# Designing a minibinder against a DUF4145 protein

The target is a DUF4145 domain-containing protein from Pseudomonadota.

Target sequence: MIKKLSRRFDDLADEVLRIAETKVTKRSDFGNYDQVNEEMFDEWKVKAKSLIVKTCGNDGEHIKAFVKAEVPITMDDSYSIFKRVKPVFMAAKDDFQGGFLSSVKNLVQAELFDSELEQATELLSNGYKGPAAVVAGVVLETTLRDLCSDNSIPHAKLDKMNSDLAKASVYNKLQQKRITALADIRNSAAHGDWTSFNDDEVKEMIRDVERFLSNHLV

Starting binder: SEVEEVLEFLEENMDEDDSLRALYNALREVYPPAEGNPPLRFILYPLAYVARKFIRRYLRSRSQ

Co-folded model of the target and the binder:
């Protein structure tokens, strides 16, 4: 989600450059005026507004500034409007990409399941196998809770949910056995026992949780 | 601090849930930082975020 939204900002910033390249100067009785390709600019405006609302809120200062800036005033040409909306869009991009990466509050508003397993990999590579295993285990338990909800199975402790999901044929007994092994690592971590598993086992745990997610969630 | 608020919740509730206890133990590996450790923001803040997200799900589940 976050990487996709950030790439969307980058793509629209590249379109700004292409729109600027369409600038032409035309003559009128009131002097020269500048235009950009209006189809490209109009399409870009719709996309930019949609992205700003999605990332900065529908009542935030960025969307308010964008809407104000796009309203034509006396003697406006399309290039003047383009120059007025561009900095608002760039400010929203900078706030999303820069502020999001540096603030825990911004992270709370994002869906980061892929990011959580990436965090587990980063923790492991920095010598934190215990915290890496904990993050992977939390992802696993959350996934089991979601599967239980989807199949009208009550939430319970991880081992109970694992057994109930296998009984309901959500997955087979081989998968149940794999999840039991992953749960043992999480349970060791819950008791503060980092010594019952090594870095390679945590690396495989992260891979196994990722595979489980890709097989059972869209 | 927000990290200390997360740790306080975990400590108060971790006897009731194995994942809350595991999250507490994980955060205590990196907080408070030992002198001379590398910058913790790329480790601590993502881990605290995961913990806060799980706490919200835990509270919703308990209220149902």
């Amino acid at each position: 989600m976050i990487k996709k939204l950030s790439r969307r900002f980058d793509d629209l910033a590249d379109e700004v450059l292409r729109i600027a390249e369409t600038k032409v100067t035309k003559r009128s009785d009131f002097g020269n005026y500048d235009q950009v390709n209006e189809e490209m600019f109009d399409e870009w405006k719709v996309k930019a507004k949609s992205l700003i609302v999605k990332t900065c809120g529908n009542d935030g200062e960025h969307i308010k500034a964008f809407v104000k800036a796009e309203v034509p005033i006396t003697m406006d040409d399309s290039y003047s409007i383009f120059k007025r909306v561009k900095p608002v869009f760039m400010a929203a991009k900078d706030d999303f990409q820069g502020g999001f990466l540096s603030s825990v509050k911004n992270l709370v508003q994002a869906e980061l399941f892929d990011s959580e397993l990436e965090q587990a990999t980063e923790l492991l590579s920095n010598g934190y196998k215990g915290p890496a295993a904990v993050v992977a285990g939390v992802v696993l338990e959350t996934t089991l809770r979601d599967l239980c909800s989807d199949n009208s199975i009550p939430h319970a402790k991880l081992d109970k949910m694992n057994s109930d999901l296998a009984k309901a044929s959500v997955y087979n007994k081989l998968q149940q056995k794999r999840i039991t092994a992953l749960a043992d690592i999480r349970n060791s971590a819950a008791h503060g026992d980092w010594t019952s598993f090594n870095d390679d086992e945590v690396k495989e745990m992260i891979r196994d949780v990722e595979r489980f997610l890709s097989n059972h969630l869209v | 601090s927000e990290v200390e608020e997360v740790l306080e919740f975990l400590e108060e509730n971790m006897d009731e849930d194995d994942s809350l206890r595991a999250l507490y133990n994980a955060l205590r590996e990196v907080y408070p930082p030992a002198e001379g450790n590398p910058p913790l923001r790329f480790i601590l803040y993502p881990l605290a975020y995961v913990a806060r997200k799980f706490i919200r799900r835990y509270l919703r589940s308990r209220s149902q």

All structures and binding effects here are model predictions, so experiments might show something different.

## Trial 1: D18L

Predicted binding for the D18L variant seems far weaker than for the starting design, which remains the running best. Binder Asp18, in helix 2, only grazes target Arg186, Asn187 and Ala190, yet with leucine the model finds no reliable complex. A negative charge near Arg186 may matter more than these light contacts suggest.

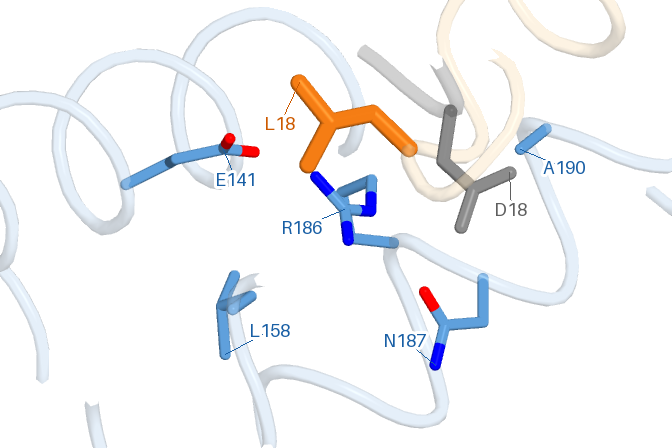
D18L overlaid on the earlier pose near target Arg186, Asn187 and Ala190, with the old side chain gray, the new one orange and target residues blue. Here and below, any dashes link polar atoms that lie close in one sampled model; the discussion ignores those that don't recur across predictions.

## Trial 2: R57N

R57N is classed as affinity-enhancing in the prediction. Binder Arg57, in helix 3, lies against target Thr142 and forms a salt bridge with Asp146. Asparagine instead hydrogen-bonds to target Arg145, which a neutral side chain may approach more easily. The binder shifts, bringing its Phe54 against Arg145 and its Ser61 into a hydrogen bond with target His155. The swap is carried forward.

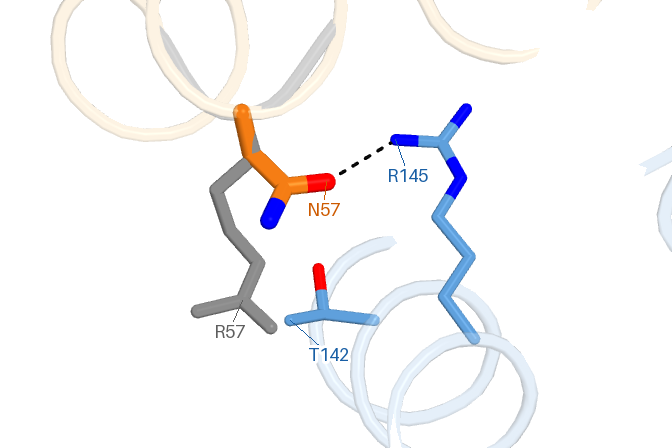
R57N near target Thr142 and Arg145, with the old binder overlaid on the new pose.

## Trial 3: L40I, F42Y, F54M

With L40I, F42Y and F54M introduced, predicted affinity falls sharply. Binder loop position 40 still only skims target Tyr128. In helix 3, Tyr42 keeps target Ile2 and adds Phe96 and Gly99, but Met54 keeps Val138 while losing Glu141 and Arg145. The pose also shifts. Losing the ring at 54 may outweigh the added contacts, though no swap is isolated.

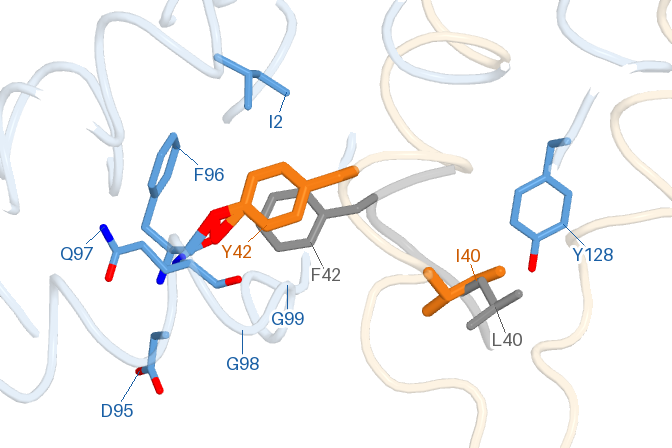
F42Y and L40I with target Ile2, Phe96, Gly99 and Tyr128.

## Trial 4: D18I

Checked in silico, D18I looks like a large downgrade. Isoleucine, like leucine, leaves no dependable binding pose. Both results suggest that a hydrophobic side chain is a poor neighbour for target Arg186 and Asn187.

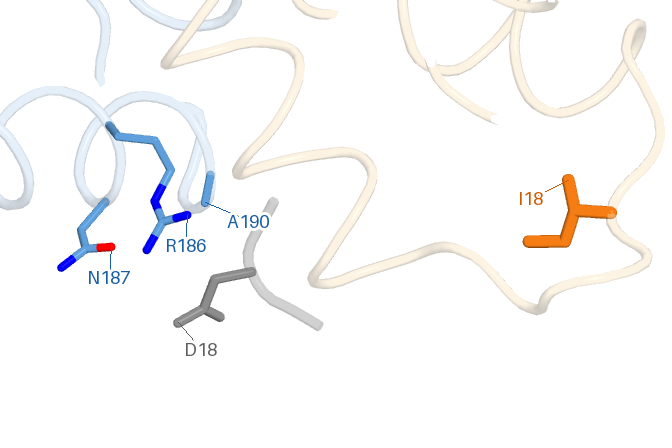
D18I overlaid on the earlier pose near target Arg186, Asn187 and Ala190.

## Trial 5: A22M, L47V

Predicted binding with A22M and L47V seems far weaker than for the running best. Binder Ala22 sits against target Val134 and Ala190, while Leu47 brushes Leu123, Pro131 and Val135. The variant cannot be placed with confidence. Methionine may be too large for position 22, but the shortening at 47 could also contribute.

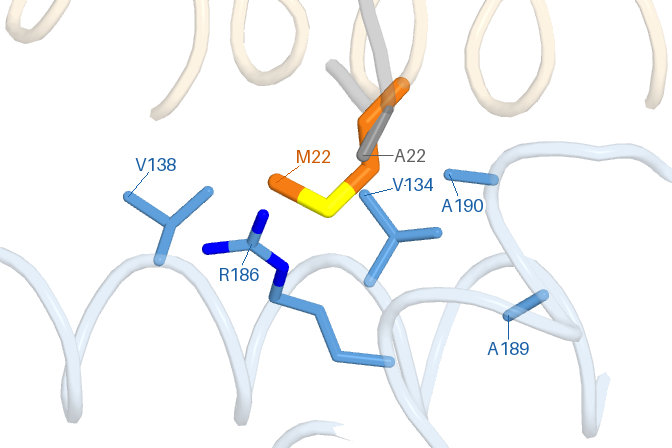
A22M near target Val134, Val138 and Ala190.

## Trial 6: S19H, F42L, Y45H

The prediction classes S19H, F42L and Y45H together as strongly affinity-reducing. Binder Ser19 hydrogen-bonds to target Glu141 and Arg186, Phe42 rests on Ile2, and Tyr45 just reaches Val104. No convincing complex remains. A bulky histidine may disrupt the serine's hydrogen bonds, although any of the swaps could be responsible.

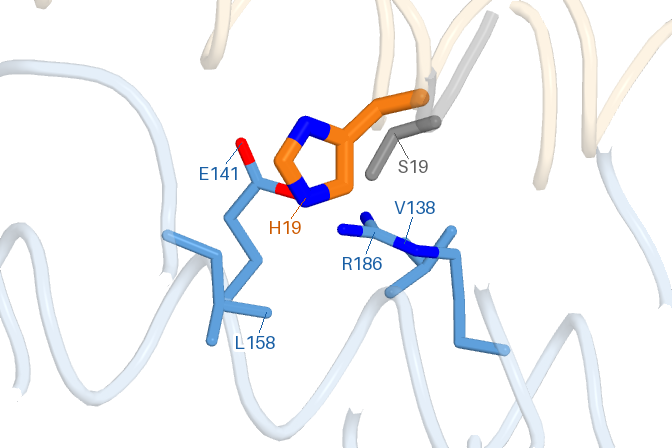
S19H overlaid on the earlier pose near target Glu141 and Arg186.

## Trial 7: D18N

With D18N introduced, computed affinity falls, though less than with leucine or isoleucine. Binder Asn18 settles against target Ala190. Elsewhere, binder Asn25 and Glu29 gain contact with target Trp194, while Lys53 loses Glu116. Asparagine keeps aspartate's shape and polarity, so the decline suggests that the charge itself helps.

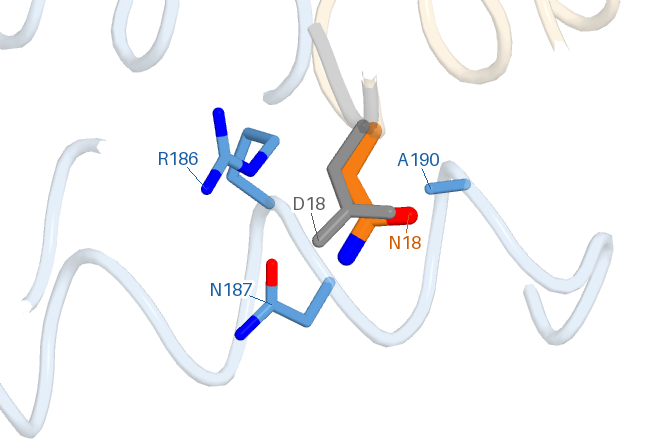
D18N near target Arg186, Asn187 and Ala190.

## Trial 8: Y58R

In silico, Y58R looks like a downgrade. Binder Tyr58, in helix 3, has little contact with target Arg145. Arginine forms a salt bridge with target Glu141 but presses its positive charge against Arg145. The binder shifts and gains contacts elsewhere, yet its Phe54 leaves Arg145. That loss and the repulsion plausibly outweigh the gains.

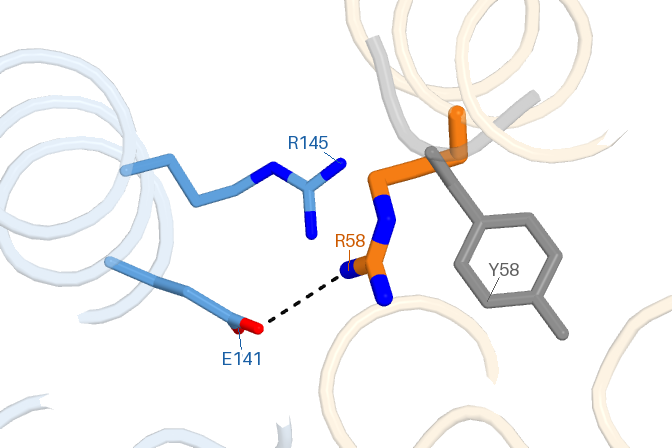
Y58R with target Glu141 and Arg145.

## Trial 9: A22G, P46G

Predicted binding with A22G and P46G seems stronger than for the running best. Binder Ala22 rests on target Val134 and Ala190, whereas Gly22 makes a backbone-to-backbone hydrogen bond with Ala190. Binder Pro46 contacts target Val104 and Phe113, whereas Gly46 hydrogen-bonds through its backbone to Gln119.

The pose shifts, and binder Asp18 gains a salt bridge with target Arg186 and a hydrogen bond to His191, while helix 3 loses some contacts. Removing side chains probably lets the backbones approach more closely. The swaps share the credit, and both are carried forward.

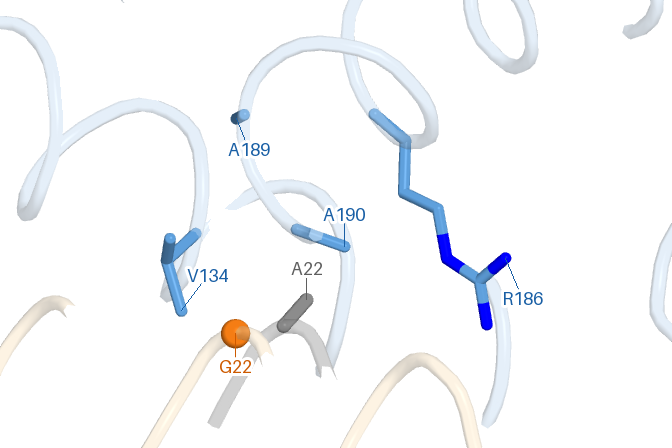
A22G near target Val134, Arg186 and Ala190.

## Trial 10: A26W

A26W is predicted to be strongly affinity-reducing. Binder Ala26, in helix 2, fits against target Pro131 and Val134, but tryptophan keeps only Pro131. Despite some new contacts, the Asp18 salt bridge and Gly22 hydrogen bond disappear. The large ring seems to wedge the helix out of position.

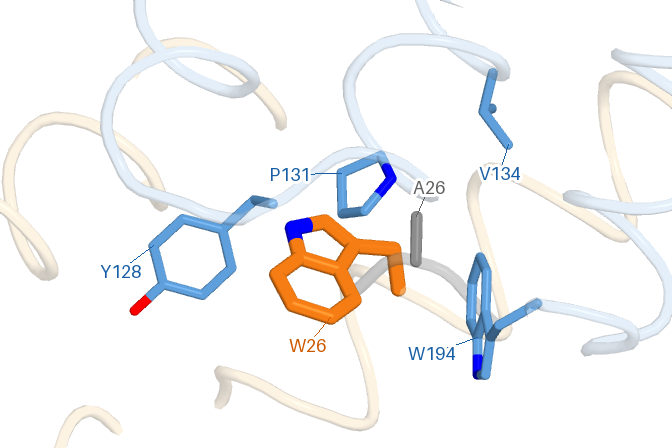
A26W among target Tyr128, Pro131, Val134 and Trp194.

## Trial 11: D18W, R52D

With D18W and R52D introduced, predicted affinity drops steeply. Tryptophan removes the carboxylate that binds target Arg186 and His191, while aspartate at binder position 52 removes a positive charge near target Lys105. The model gives no trustworthy pose. Earlier results cast suspicion on D18W, but this trial alone cannot separate them.

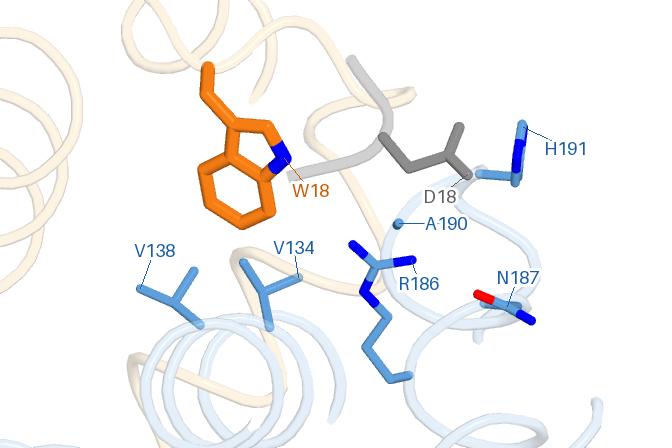
D18W overlaid on the earlier pose near target Arg186, Ala190 and His191.

## Trial 12: L23T

Checked computationally, L23T looks like a major downgrade. Binder Leu23, in helix 2, covers target Val134 and Val138, and with threonine no reliable complex forms. A shorter, polar side chain probably cannot fill this hydrophobic patch.

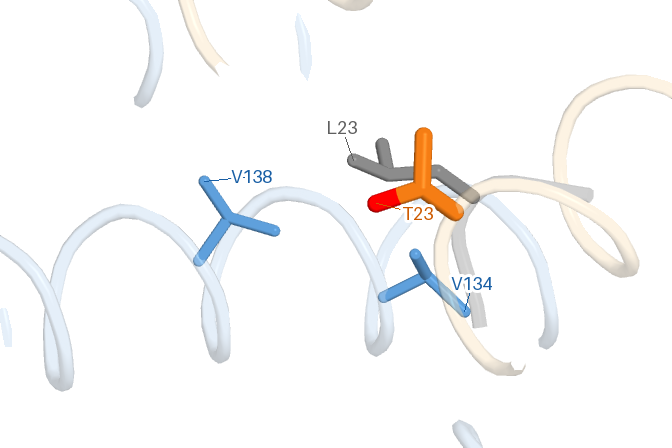
L23T overlaid on the earlier pose near target Val134 and Val138.

## Trial 13: R41F

Predicted binding for the R41F variant seems about level with the running best. Binder Arg41, in helix 3, touches target Gly99, and phenylalanine extends the contact to Phe100 and Leu101. The contacts do not explain why this brings no benefit. Arg41 stays.

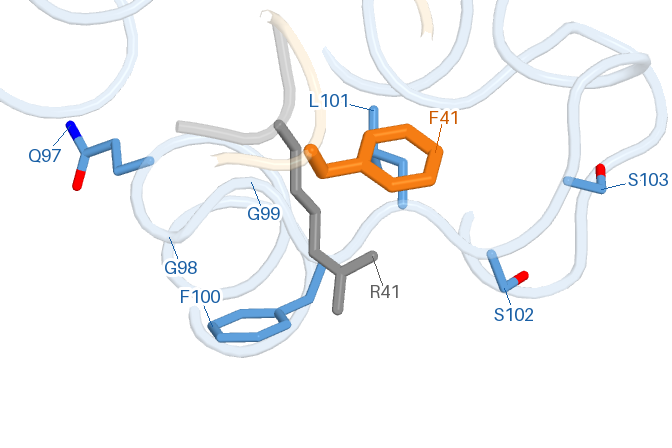
R41F beside target Gly99, Phe100 and Leu101.

## Trial 14: V30W, R41Q

The prediction classes V30W with R41Q as strongly affinity-reducing. Binder Trp30 meets target Tyr128 as valine does, while Gln41 largely withdraws from Gly99. Binder Glu29 loses target Tyr128 and Pro131, and Ile43 loses Asn126. Tryptophan may crowd its neighbours, but a cost from R41Q cannot be excluded.

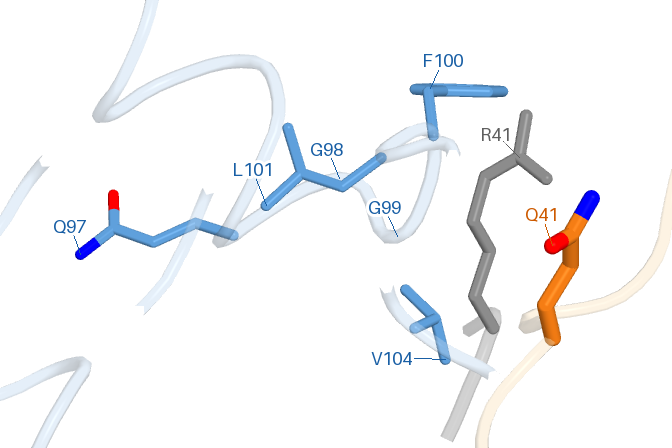
R41Q near target Gly99, Phe100 and Leu101.

## Trial 15: R52D

With R52D introduced, computed affinity holds roughly steady. The swap removes a like-charge pairing with target Lys105, but binder Asp52 finds no lasting partner, and Arg52 stays. This points to D18W as the main cause of the loss in trial 11.

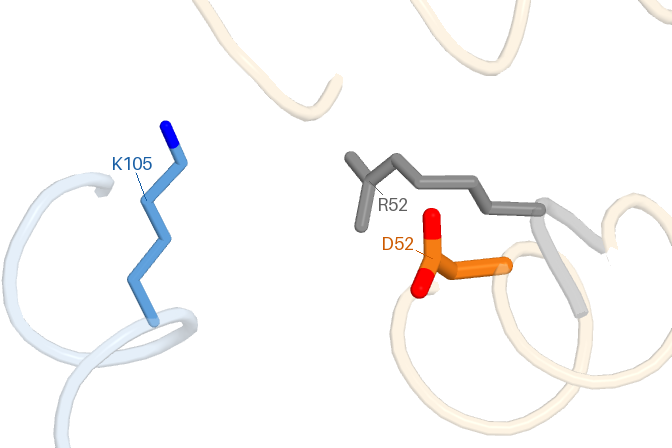
R52D near target Lys105.

## Trial 16: N25L, V50I, F54Y

In silico, N25L, V50I and F54Y together look like an upgrade. Binder Leu25 trades asparagine's hydrogen bond to the target Ala190 backbone for packing against the His191 and Trp194 rings. Ile50 fills out valine's faint contact with target Glu116 and Gln119 and reaches Val135. Tyr54 keeps target Val138 and adds packing and a hydrogen bond with Arg145.

These gains apparently outweigh losses that include the Gly22 hydrogen bond. No swap can be credited alone, and all are carried forward.

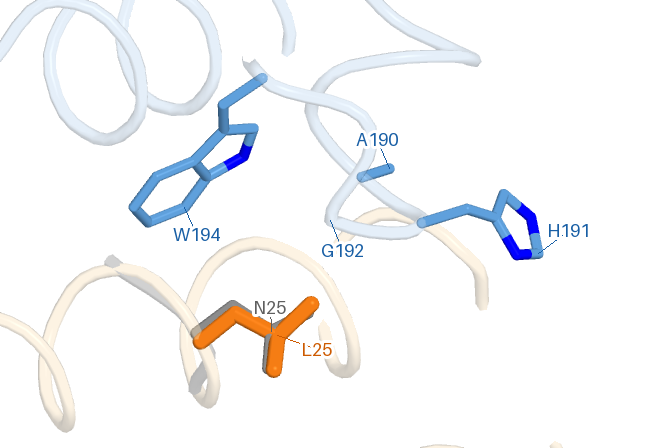
N25L with target Ala190, His191 and Trp194.

## Trial 17: D18L, V30L, P33D

Predicted binding with D18L, V30L and P33D seems far weaker than for the running best. Binder Asp18 holds target Arg186 and His191, Val30 rests on Tyr128, and the loop residue Pro33 has no steady partner. The variant has no credible pose. Given trial 1, D18L may be enough to explain this.

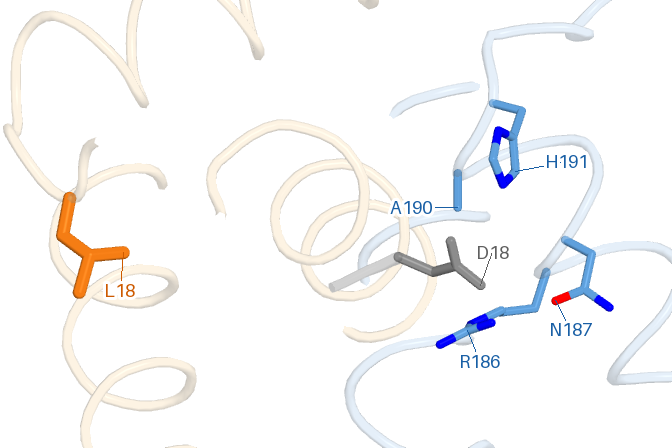
D18L overlaid on the earlier pose near target Arg186 and His191.

## Trial 18: A26K, L47G, Y54E

A26K, L47G and Y54E together are predicted to be strongly affinity-reducing. They put a long, charged side chain where binder Ala26 meets target Pro131 and Val134, remove the leucine that meets Leu123, and take away the ring at Val138 and Arg145. The model cannot place the binder reliably, and each swap is a plausible cause.

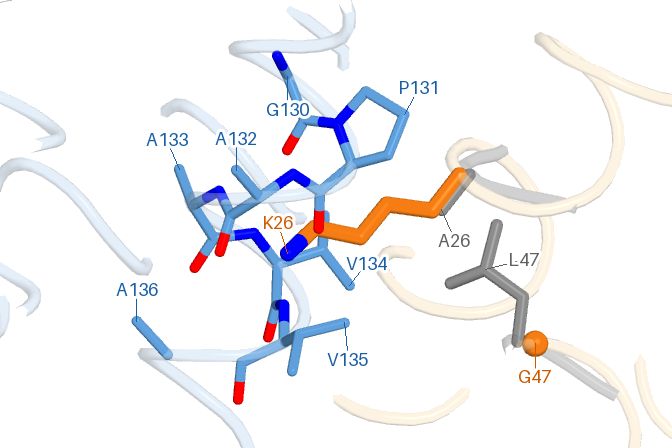
A26K and L47G overlaid on the earlier pose near target Pro131, Val134 and Val135.

## What the target wants

The best design is that of trial 16, carrying A22G, N25L, P46G, V50I, F54Y and R57N. It is predicted to bind far better than the start, with a confidently modelled interface.

Final binder: SEVEEVLEFLEENMDEDDSLRGLYLALREVYPPAEGNPPLRFILYGLAYIARKYIRNYLRSRSQ

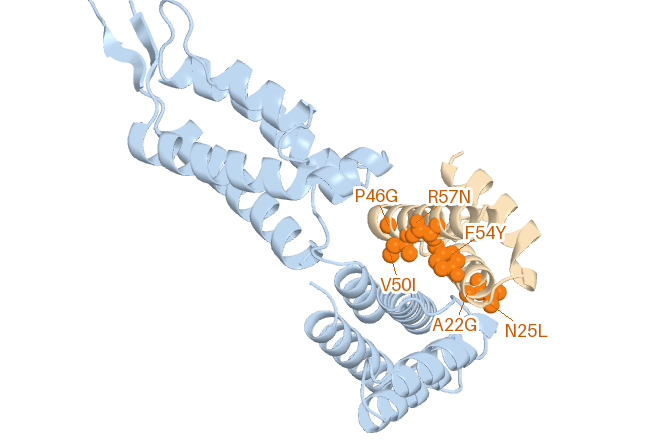
The final complex, with the target pale blue, the binder pale orange and the changed side chains as orange spheres.

In binder helix 2, the predictions favor aspartate at 18 for target Arg186 and His191, and leucine at 23 for Val134 and Val138. Position 26 should stay small against target Pro131 and Val134. Binder Ser19 supplies hydrogen bonds to target Glu141 and Arg186, while Glu29 and Val30 cover Tyr128.

In helix 3, binder Ile43 and Leu47 pack against target Leu123, and Lys53 pairs with Glu116. Near target Arg145, the predictions favor neutral asparagine over arginine at 57. They also favor, as groups only, glycines at 22 and 46, and hydrophobic Leu25 and Ile50 with the ring and hydroxyl of Tyr54. Positions 41 and 52 each tolerate a swap without gain.

The predictions argue against replacing Asp18, putting a short polar residue at 23, adding bulk at 26 or placing a positive charge at 58 beside target Arg145. Larger residues at 19, 22 and 30 are also suspect, though they appear only alongside other swaps.